Interviewer: The target is hypoxanthine phosphoribosyltransferase from Bacteroidota: MAIIQIKDKKFRTSIPEAEILRSIKAVAEQINKDMAGKNPLFLAVLNGSFIFAADLMRMITIPCEISFVKLASYQGTTSTGTIKEVIGINEDISGRTVIILEDIVESGLTMKRMLETLGTRGPKSIHMCTLLLKPDRLQLPLHVDYAALRIPNDFILGYGLDYDQQGRNLRDIYTLIEE

The starting design is a 74-residue minibinder: HPTREEMIDRNYNMIGEVFFAAVLAAESQEEVFRILSIVAKYLERFERAIERGELIDLAYERRLRREMEEEIRQ

Modelled complex:
């Protein structure tokens, strides 16, 4: 078990790369089955979902499209409950099967607002796909269609997730060691 | 004539497209994570340009794309 230090905090290896990739593959296989013939549009939420999207898309075998979006109003490590706009949606999603890619779903508040915003644009259906789900943190009944890993309520970094803009390029997921 | 908001949307999409194209050409997971580090740096630079009120026009987009792609190739 490796220990690393980023700024004033220490982290231990929690989920190794091989387990992450296995879990992503299982999600990809399910999406390939469910979405065959639907030409889904994946919407990858920047920045944390970059590496998840890259690994997932290389395992998707059906015709599909991907675009990248940004949430305009997220602040800090907790959601303020306010999202002003989803930036970067230049495509007409009317009548489309849409799959949102997130790095992590915790409270579900950010996701609820994104679903509401996208829903006004008339998609045929909207599905949620996340690398990480913290089911004990959900504050509302939210259906997450695909979750690669379900984790406890710990502070984590790595595999696209950062602490103070560091650690995003670590290949494993690390958990904060509280002293 | 694109608005500032439209140019911002275009640049977010362009950054994602550059990342994804580079990843499809990558031959190792190590290269994928290197590309991630580069693209994340340019995304932060772009967001600071937005905050500072810099002009985000077609020339800006072309320069950002070129610099990012050049660094990825190195």
């Amino acid at each position: 078990m490796a220990i690393i230090q980023i700024k004033d905090k220490k982290f231990r290896t929690s989920i190794p790369e091989a387990e992450i990739l296995r879990s992503i593959k299982a999600v990809a296989e399910q999406i390939n089955k469910d979405m065959a013939g639907k030409n889904p549009l994946f919407l990858a939420v920047l920045n944390g979902s970059f590496i998840f999207a890259a690994d997932l898309m290389r395992m998707i075998t059906i015709p599909c499209e991907i675009s990248f979006v940004k949430l305009a109003s997220y602040q800090g490590t907790t959601s303020t409950g306010t999202i002003k706009e989803v930036i970067g949606i230049n495509e007409d999603i009317s009548g489309r099967t849409v799959i949102i890619l997130e790095d992590i779903v915790e409270s579900g508040l950010t996701m609820k607002r994104m679903l509401e915003t996208l829903g006004t644009r008339g998609p045929k259906s909207i599905h949620m796909c996340t690398l990480l789900l913290k089911p004990d943190r959900l504050q509302l009944p939210l259906h997450v269609d695909y979750a690669a890993l379900r984790i406890p309520n710990d502070f984590i970094l790595g595999y696209g997730l950062d602490y103070d803009q560091q650690g995003r390029n670590l290949r494993d997921i690390y958990t904060l060691i509280e002293e | 004539h694109p608005t500032r908001e439209e140019m911002i949307d275009r640049n977010y999409n362009m950054i994602g497209e550059v990342f994804f194209a580079a990843v499809l050409a990558a031959e190792s997971q190590e290269e994928v994570f290197r590309i991630l580090s580069i693209v994340a740096k340019y995304l932060e630079r772009f967001e600071r340009a937005i905050e500072r009120g810099e002009l985000i026009d077609l020339a800006y987009e072309r320069r950002l794309r070129r610099e990012m792609e050049e660094e990825i190739r190195q």

Where do they meet?

Designer: The binder's first helix lies across target Phe50, Ala54, Met57, Ile66 and Phe68. Its second also covers Phe50 and reaches Ile51, the Arg168 to Arg171 loop, and the charged Asp55, Arg58 and Lys70. None of these binders has been made or tested, so structures and outcomes alike are predictions.

Interviewer: The starting design is our template, the best so far. Its Gln29 hydrogen-bonds to target Asp55 and Arg58 and rests against Arg171. What does Gln29 to Lys do?

Designer: It ranks lower, and the binder cannot be placed reliably. Lysine may be a poor substitute for an amide that hydrogen-bonds through more than one atom.

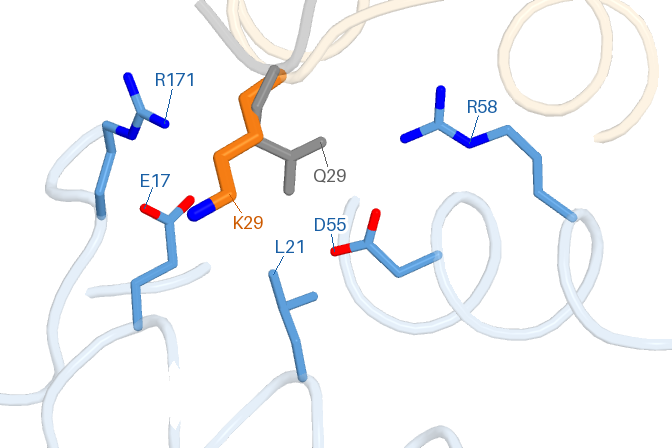
Gln29 to Lys, overlaid on the template's pose, with the old side chain gray, the new one orange, and target residues including Asp55, Arg58 and Arg171 blue. Each close-up shows one of several predicted models, with close polar atoms joined by dashes; the text follows the consensus of the predictions, so the two can differ.

Interviewer: Binder Phe19, in the first helix, touches target Phe50 and Ala54. What about Phe19 to Ile?

Designer: That is predicted to be damaging. The binding geometry becomes uncertain, perhaps because a short, branched side chain cannot span the space the ring fills.

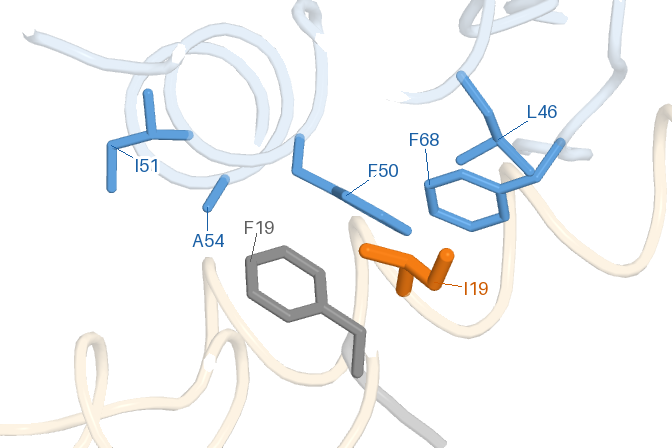
Phe19 to Ile, overlaid on the template's pose near target Phe50 and Ala54.

Interviewer: And Phe19 to Leu, against the same pair?

Designer: It also scores below the template, with no dependable placement. Leucine suits helices well, so the missing ring seems a likelier cause than helix strain.

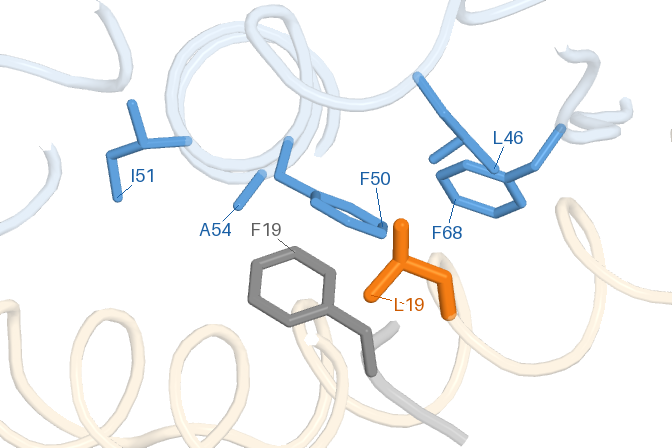
Phe19 to Leu, overlaid on the template's pose near target Phe50, Ile51 and Ala54.

Interviewer: Phe19 to Met?

Designer: It is predicted to bind worse, again without a settled arrangement. Flexible hydrophobic reach apparently cannot replace an aromatic face beside target Phe50.

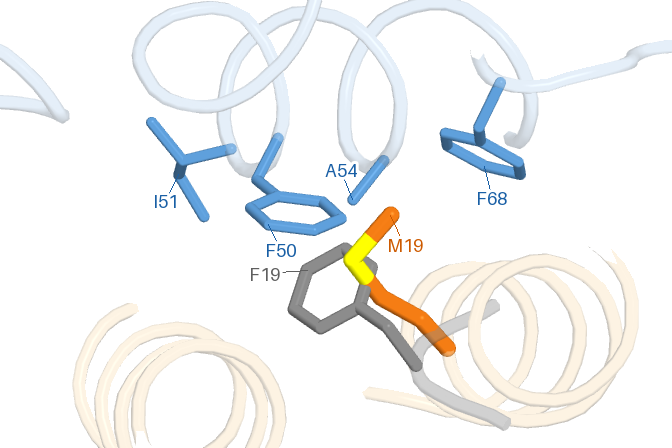
Phe19 to Met, overlaid on the template's pose near target Phe50, Ala54 and Phe68.

Interviewer: In the binder's second helix, Phe33 nestles among target Ile51, Tyr159, Asn169, Leu170 and Arg171. How does Phe33 to Lys fare?

Designer: It is predicted to destabilize the complex. Its contacts are unclear, but it probably trades broad packing for a partly buried charge.

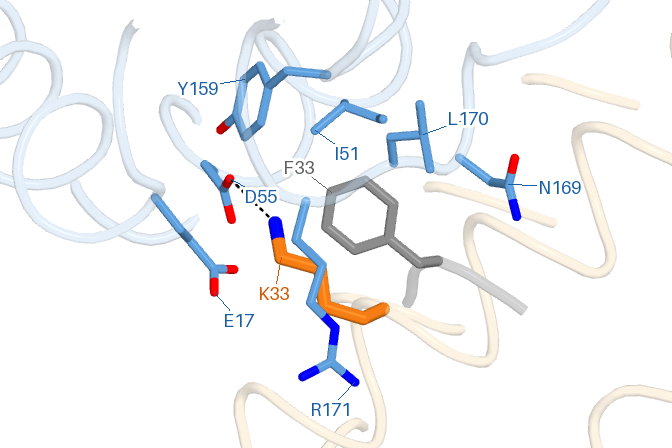
Phe33 to Lys among target Ile51, Tyr159, Leu170 and Arg171.

Interviewer: Binder Glu47, farther along that helix, forms a salt bridge with target Lys70. What about Glu47 to Gln?

Designer: The variant ranks lower and has no trustworthy docking position. Glutamine keeps the size but drops the charge, suggesting that the ion pair matters.

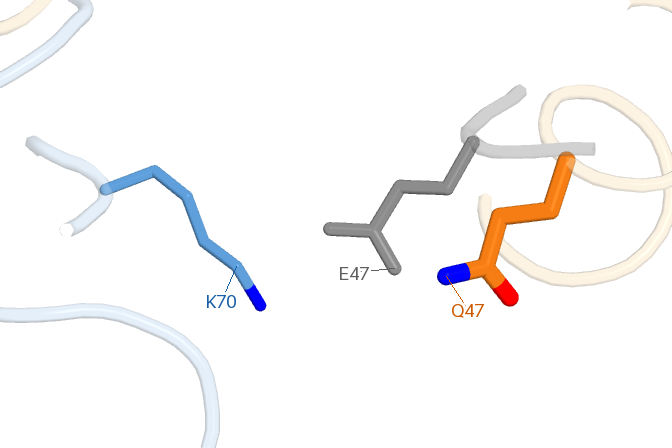
Glu47 to Gln, overlaid on the template's pose beside target Lys70.

Interviewer: Back at the binder's ring between target Ile51 and the Arg171 loop, what does Phe33 to Glu do?

Designer: It is predicted to be damaging, and the interface is poorly defined. With either charge scoring below phenylalanine, this pocket seems to want nonpolar bulk.

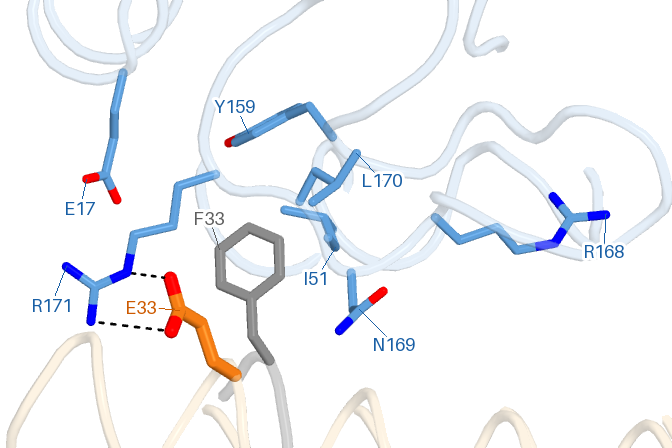
Phe33 to Glu among target Ile51, Tyr159, Arg168 and Arg171.

Interviewer: Val23, in the binder's first helix, presses against target Ala54. What happens with Val23 to Ala?

Designer: It scores far above the starting design and becomes the template. The backbone of Ala23 hydrogen-bonds to target Arg58, which gives up its bond to binder Gln29. The smaller, helix-friendly residue plausibly lets the binder settle closer to the target's helix.

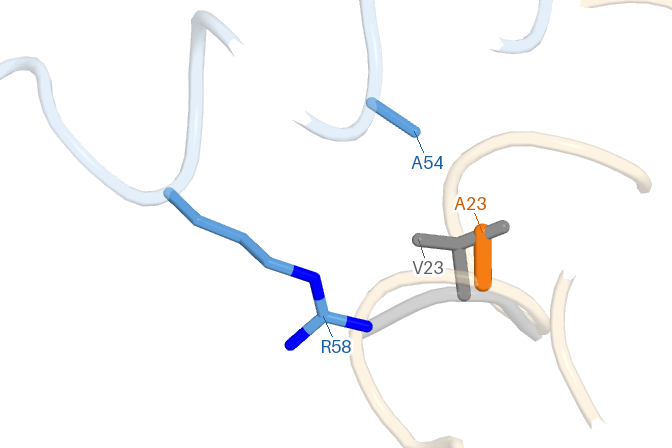
Val23 to Ala beside target Ala54 and Arg58.

Interviewer: Binder Val39, in the second helix, contacts target Phe50. And Val39 to Arg?

Designer: It is predicted to be tolerated, ranking about level, so the template keeps valine. Arg39 still meets Phe50, possibly through its hydrocarbon stem, but the binder sits differently, which complicates the comparison.

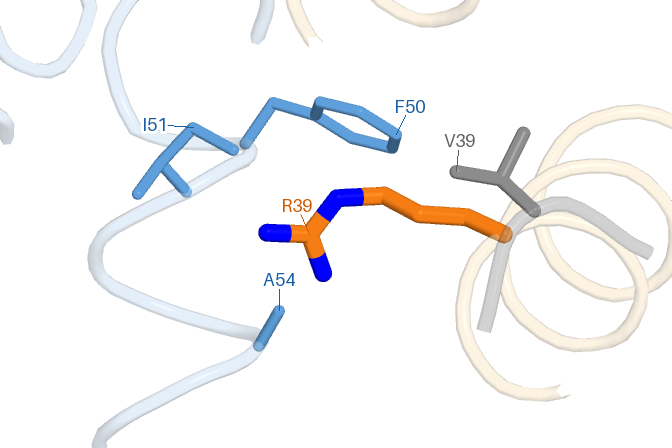
Val39 to Arg near target Phe50, Ile51 and Ala54, with the old binder overlaid on the new pose.

Interviewer: Gly16, in the binder's first helix, only grazes target Phe50 and Phe68. What does Gly16 to Ile do?

Designer: It ranks far lower, with no reliable bound arrangement. There may be no room for a branched side chain where the helix passes those rings.

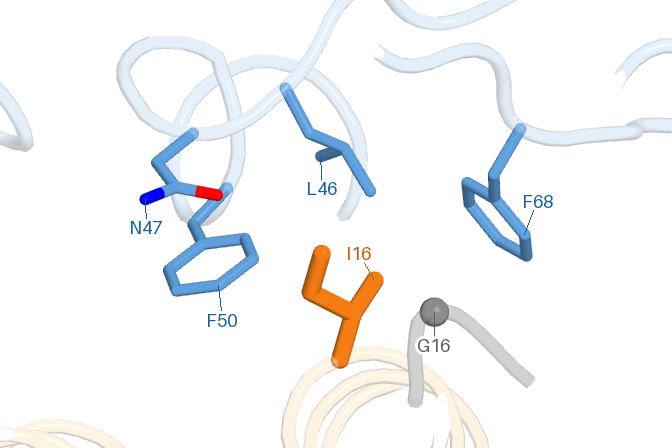
Gly16 to Ile near target Leu46, Phe50 and Phe68.

Interviewer: And Gly16 to Tyr, by the same rings?

Designer: That is predicted to be severely damaging. No clear fit emerges, and crowding probably outweighs any aromatic stacking.

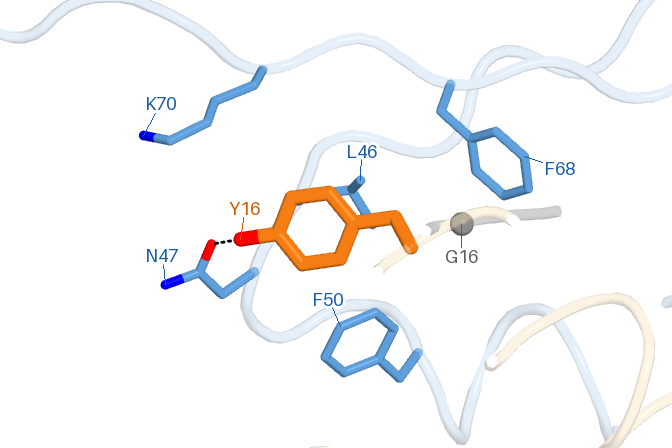
Gly16 to Tyr near target Phe50, Phe68 and Lys70.

Interviewer: Gly16 to Arg?

Designer: It is predicted to bind far worse, and its placement is uncertain too. Branched, aromatic and flexible replacements all suffer, which points to size as the shared problem.

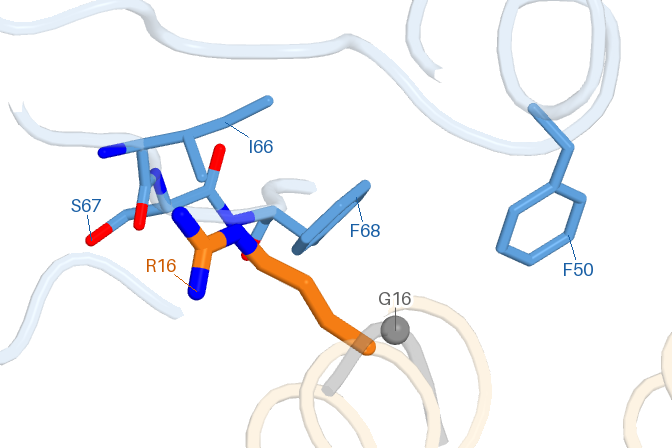
Gly16 to Arg, overlaid on the template's pose near target Phe50, Ile66 and Phe68.

Interviewer: Binder Gln29 now hydrogen-bonds to target Asp55 and leans on Arg171. What about Gln29 to Arg?

Designer: The mutation is predicted to be advantageous and joins Ala23 in the template. Arg29 forms salt bridges with target Glu17 and Asp55 and lies against Leu21 and Arg171. Binder Tyr12, Phe19 and Leu24 gain contacts with target Leu46, Ile51 and Arg58, respectively, while binder Val32 leaves Ile51.

The bridges seem to outweigh repulsion from nearby target Arg58 and Arg171. Arginine's broad tip may span both acids better than lysine's, though the lysine variant also carries Val23, so the comparison is imperfect.

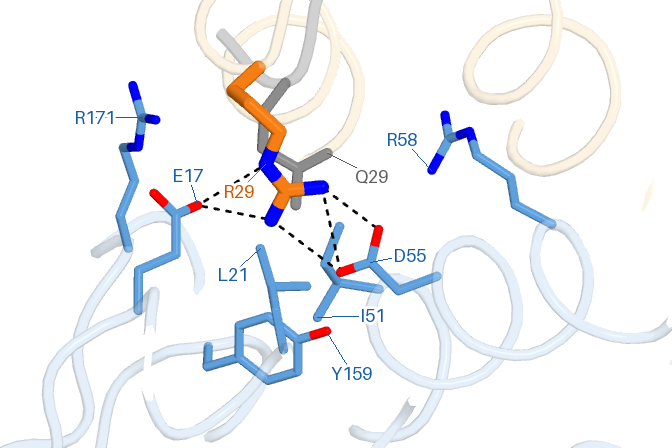
Gln29 to Arg among target Glu17, Leu21, Asp55, Arg58 and Arg171.

Interviewer: Ser37, in the binder's second helix, hydrogen-bonds to target Asn169. How does Ser37 to Thr compare?

Designer: It scores about the same, and serine stays. Threonine only brushes Asn169, so that hydrogen bond may contribute little.

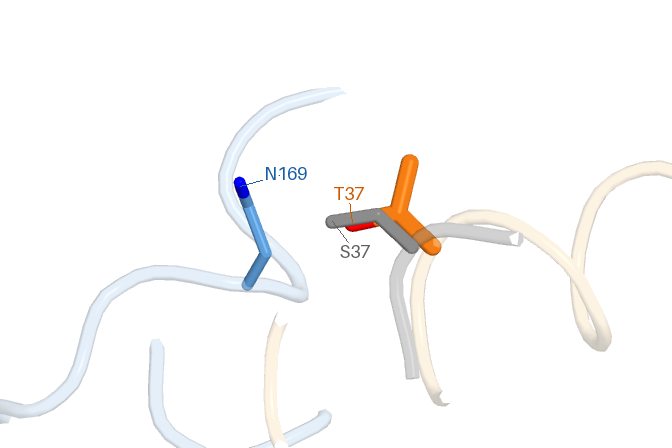
Ser37 to Thr beside target Asn169.

Interviewer: Binder Phe20, in the first helix, covers target Ala54, Met57, Ile66 and Phe68. What does Phe20 to Glu do?

Designer: It is predicted to destabilize the complex. Glu20 touches only Met57 and Phe68, and the binder's own Glu17 loses contact with Phe68. A carboxylate is probably costly to bury on this oily patch.

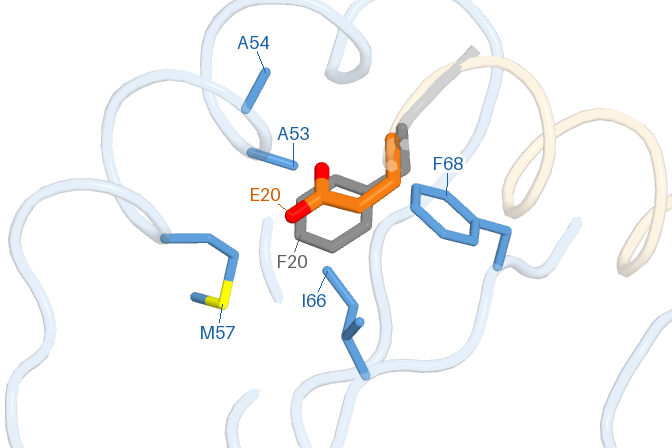
Phe20 to Glu against target Ala54, Met57, Ile66 and Phe68.

Interviewer: In the template, that binder Glu17 rests on target Phe68. What about Glu17 to Gln?

Designer: It ranks higher and is carried forward. Gln17 keeps the Phe68 contact and hydrogen-bonds to the backbone of target Ile66, although binder Phe19 loses touch with target Ala54. An amide can donate a hydrogen bond to that strand, as a carboxylate cannot, which may explain the gain.

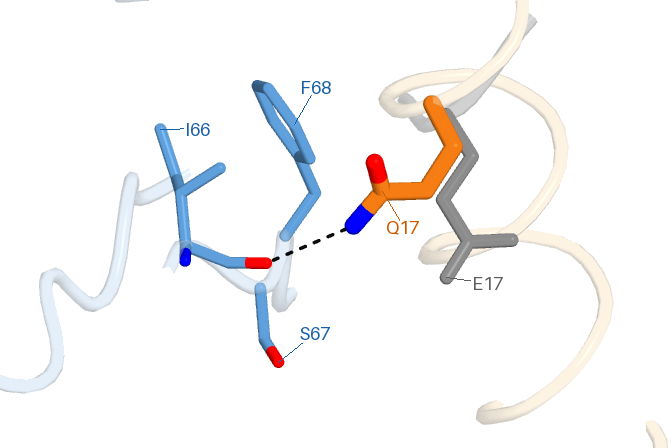
Binder Glu17 to Gln beside target Ile66, Ser67 and Phe68.

Interviewer: Binder Phe20 still covers target Ala54, Met57, Ile66 and Phe68. And Phe20 to Leu?

Designer: This variant is predicted to bind better and becomes the template. Leu20 touches the same residues, while binder Glu44 loses contact with target Gln165. The contacts don't explain the gain, though a smaller hydrophobic residue may fit more comfortably.

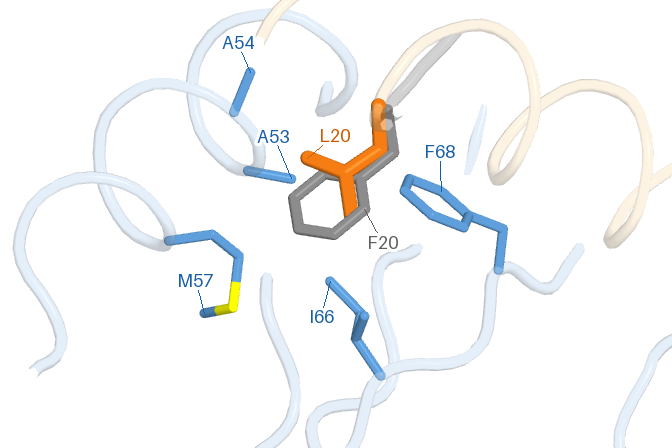
Phe20 to Leu against target Ala54, Met57, Ile66 and Phe68.

Interviewer: Ile8, early in the binder's first helix, just skims target Ile87. What does Ile8 to Thr do?

Designer: It is predicted to be tolerated without benefit, so isoleucine remains. Thr8 makes no consistent contact with the target, suggesting a peripheral position.

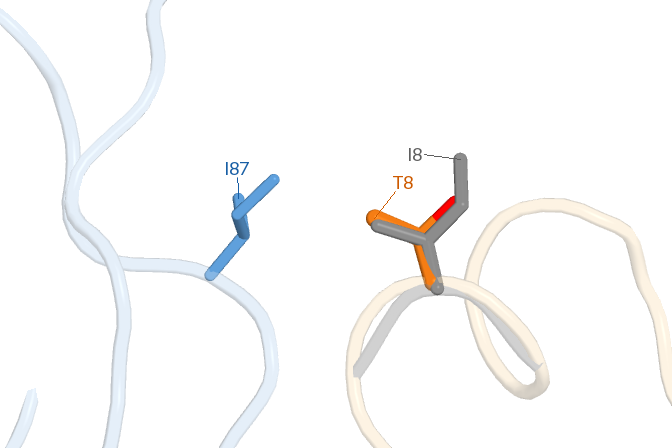
Ile8 to Thr near target Ile87.

Interviewer: Which design ranks highest overall?

Designer: The one combining Glu17 to Gln, Phe20 to Leu, Val23 to Ala and Gln29 to Arg. It scores far above the start, and its interface is predicted with confidence. Its sequence is: HPTREEMIDRNYNMIGQVFLAAALAAESREEVFRILSIVAKYLERFERAIERGELIDLAYERRLRREMEEEIRQ

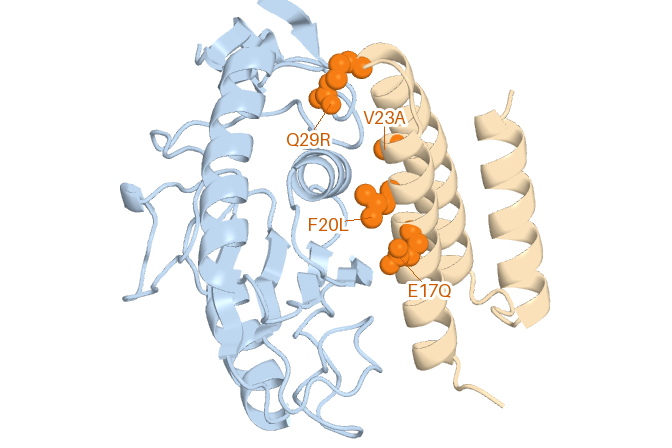
The whole final complex, with the target pale blue, the binder pale orange, and side chains that differ from the start as orange spheres.

Interviewer: What does this target want from a binder?

Designer: The predictions favor a close-fitting hydrophobic center: binder Phe19 against target Phe50, Phe33 between target Ile51, Tyr159 and the Arg171 loop, and Leu20 on the patch around target Met57 and Ile66. Beside these they favor small binder residues, Gly16 and Ala23.

Around that center they prefer matched polar partners: binder Arg29 for target Glu17 and Asp55, binder Gln17 for the backbone of target Ile66, and binder Glu47 for target Lys70. Binder positions 8, 37 and 39 look more permissive, on the evidence of one mutation each.

In the binder, the predictions argue against bulk at 16, valine at 23, losing the ring at 19, glutamate at 20, lysine at 29, either charge at 33, and neutralizing Glu47.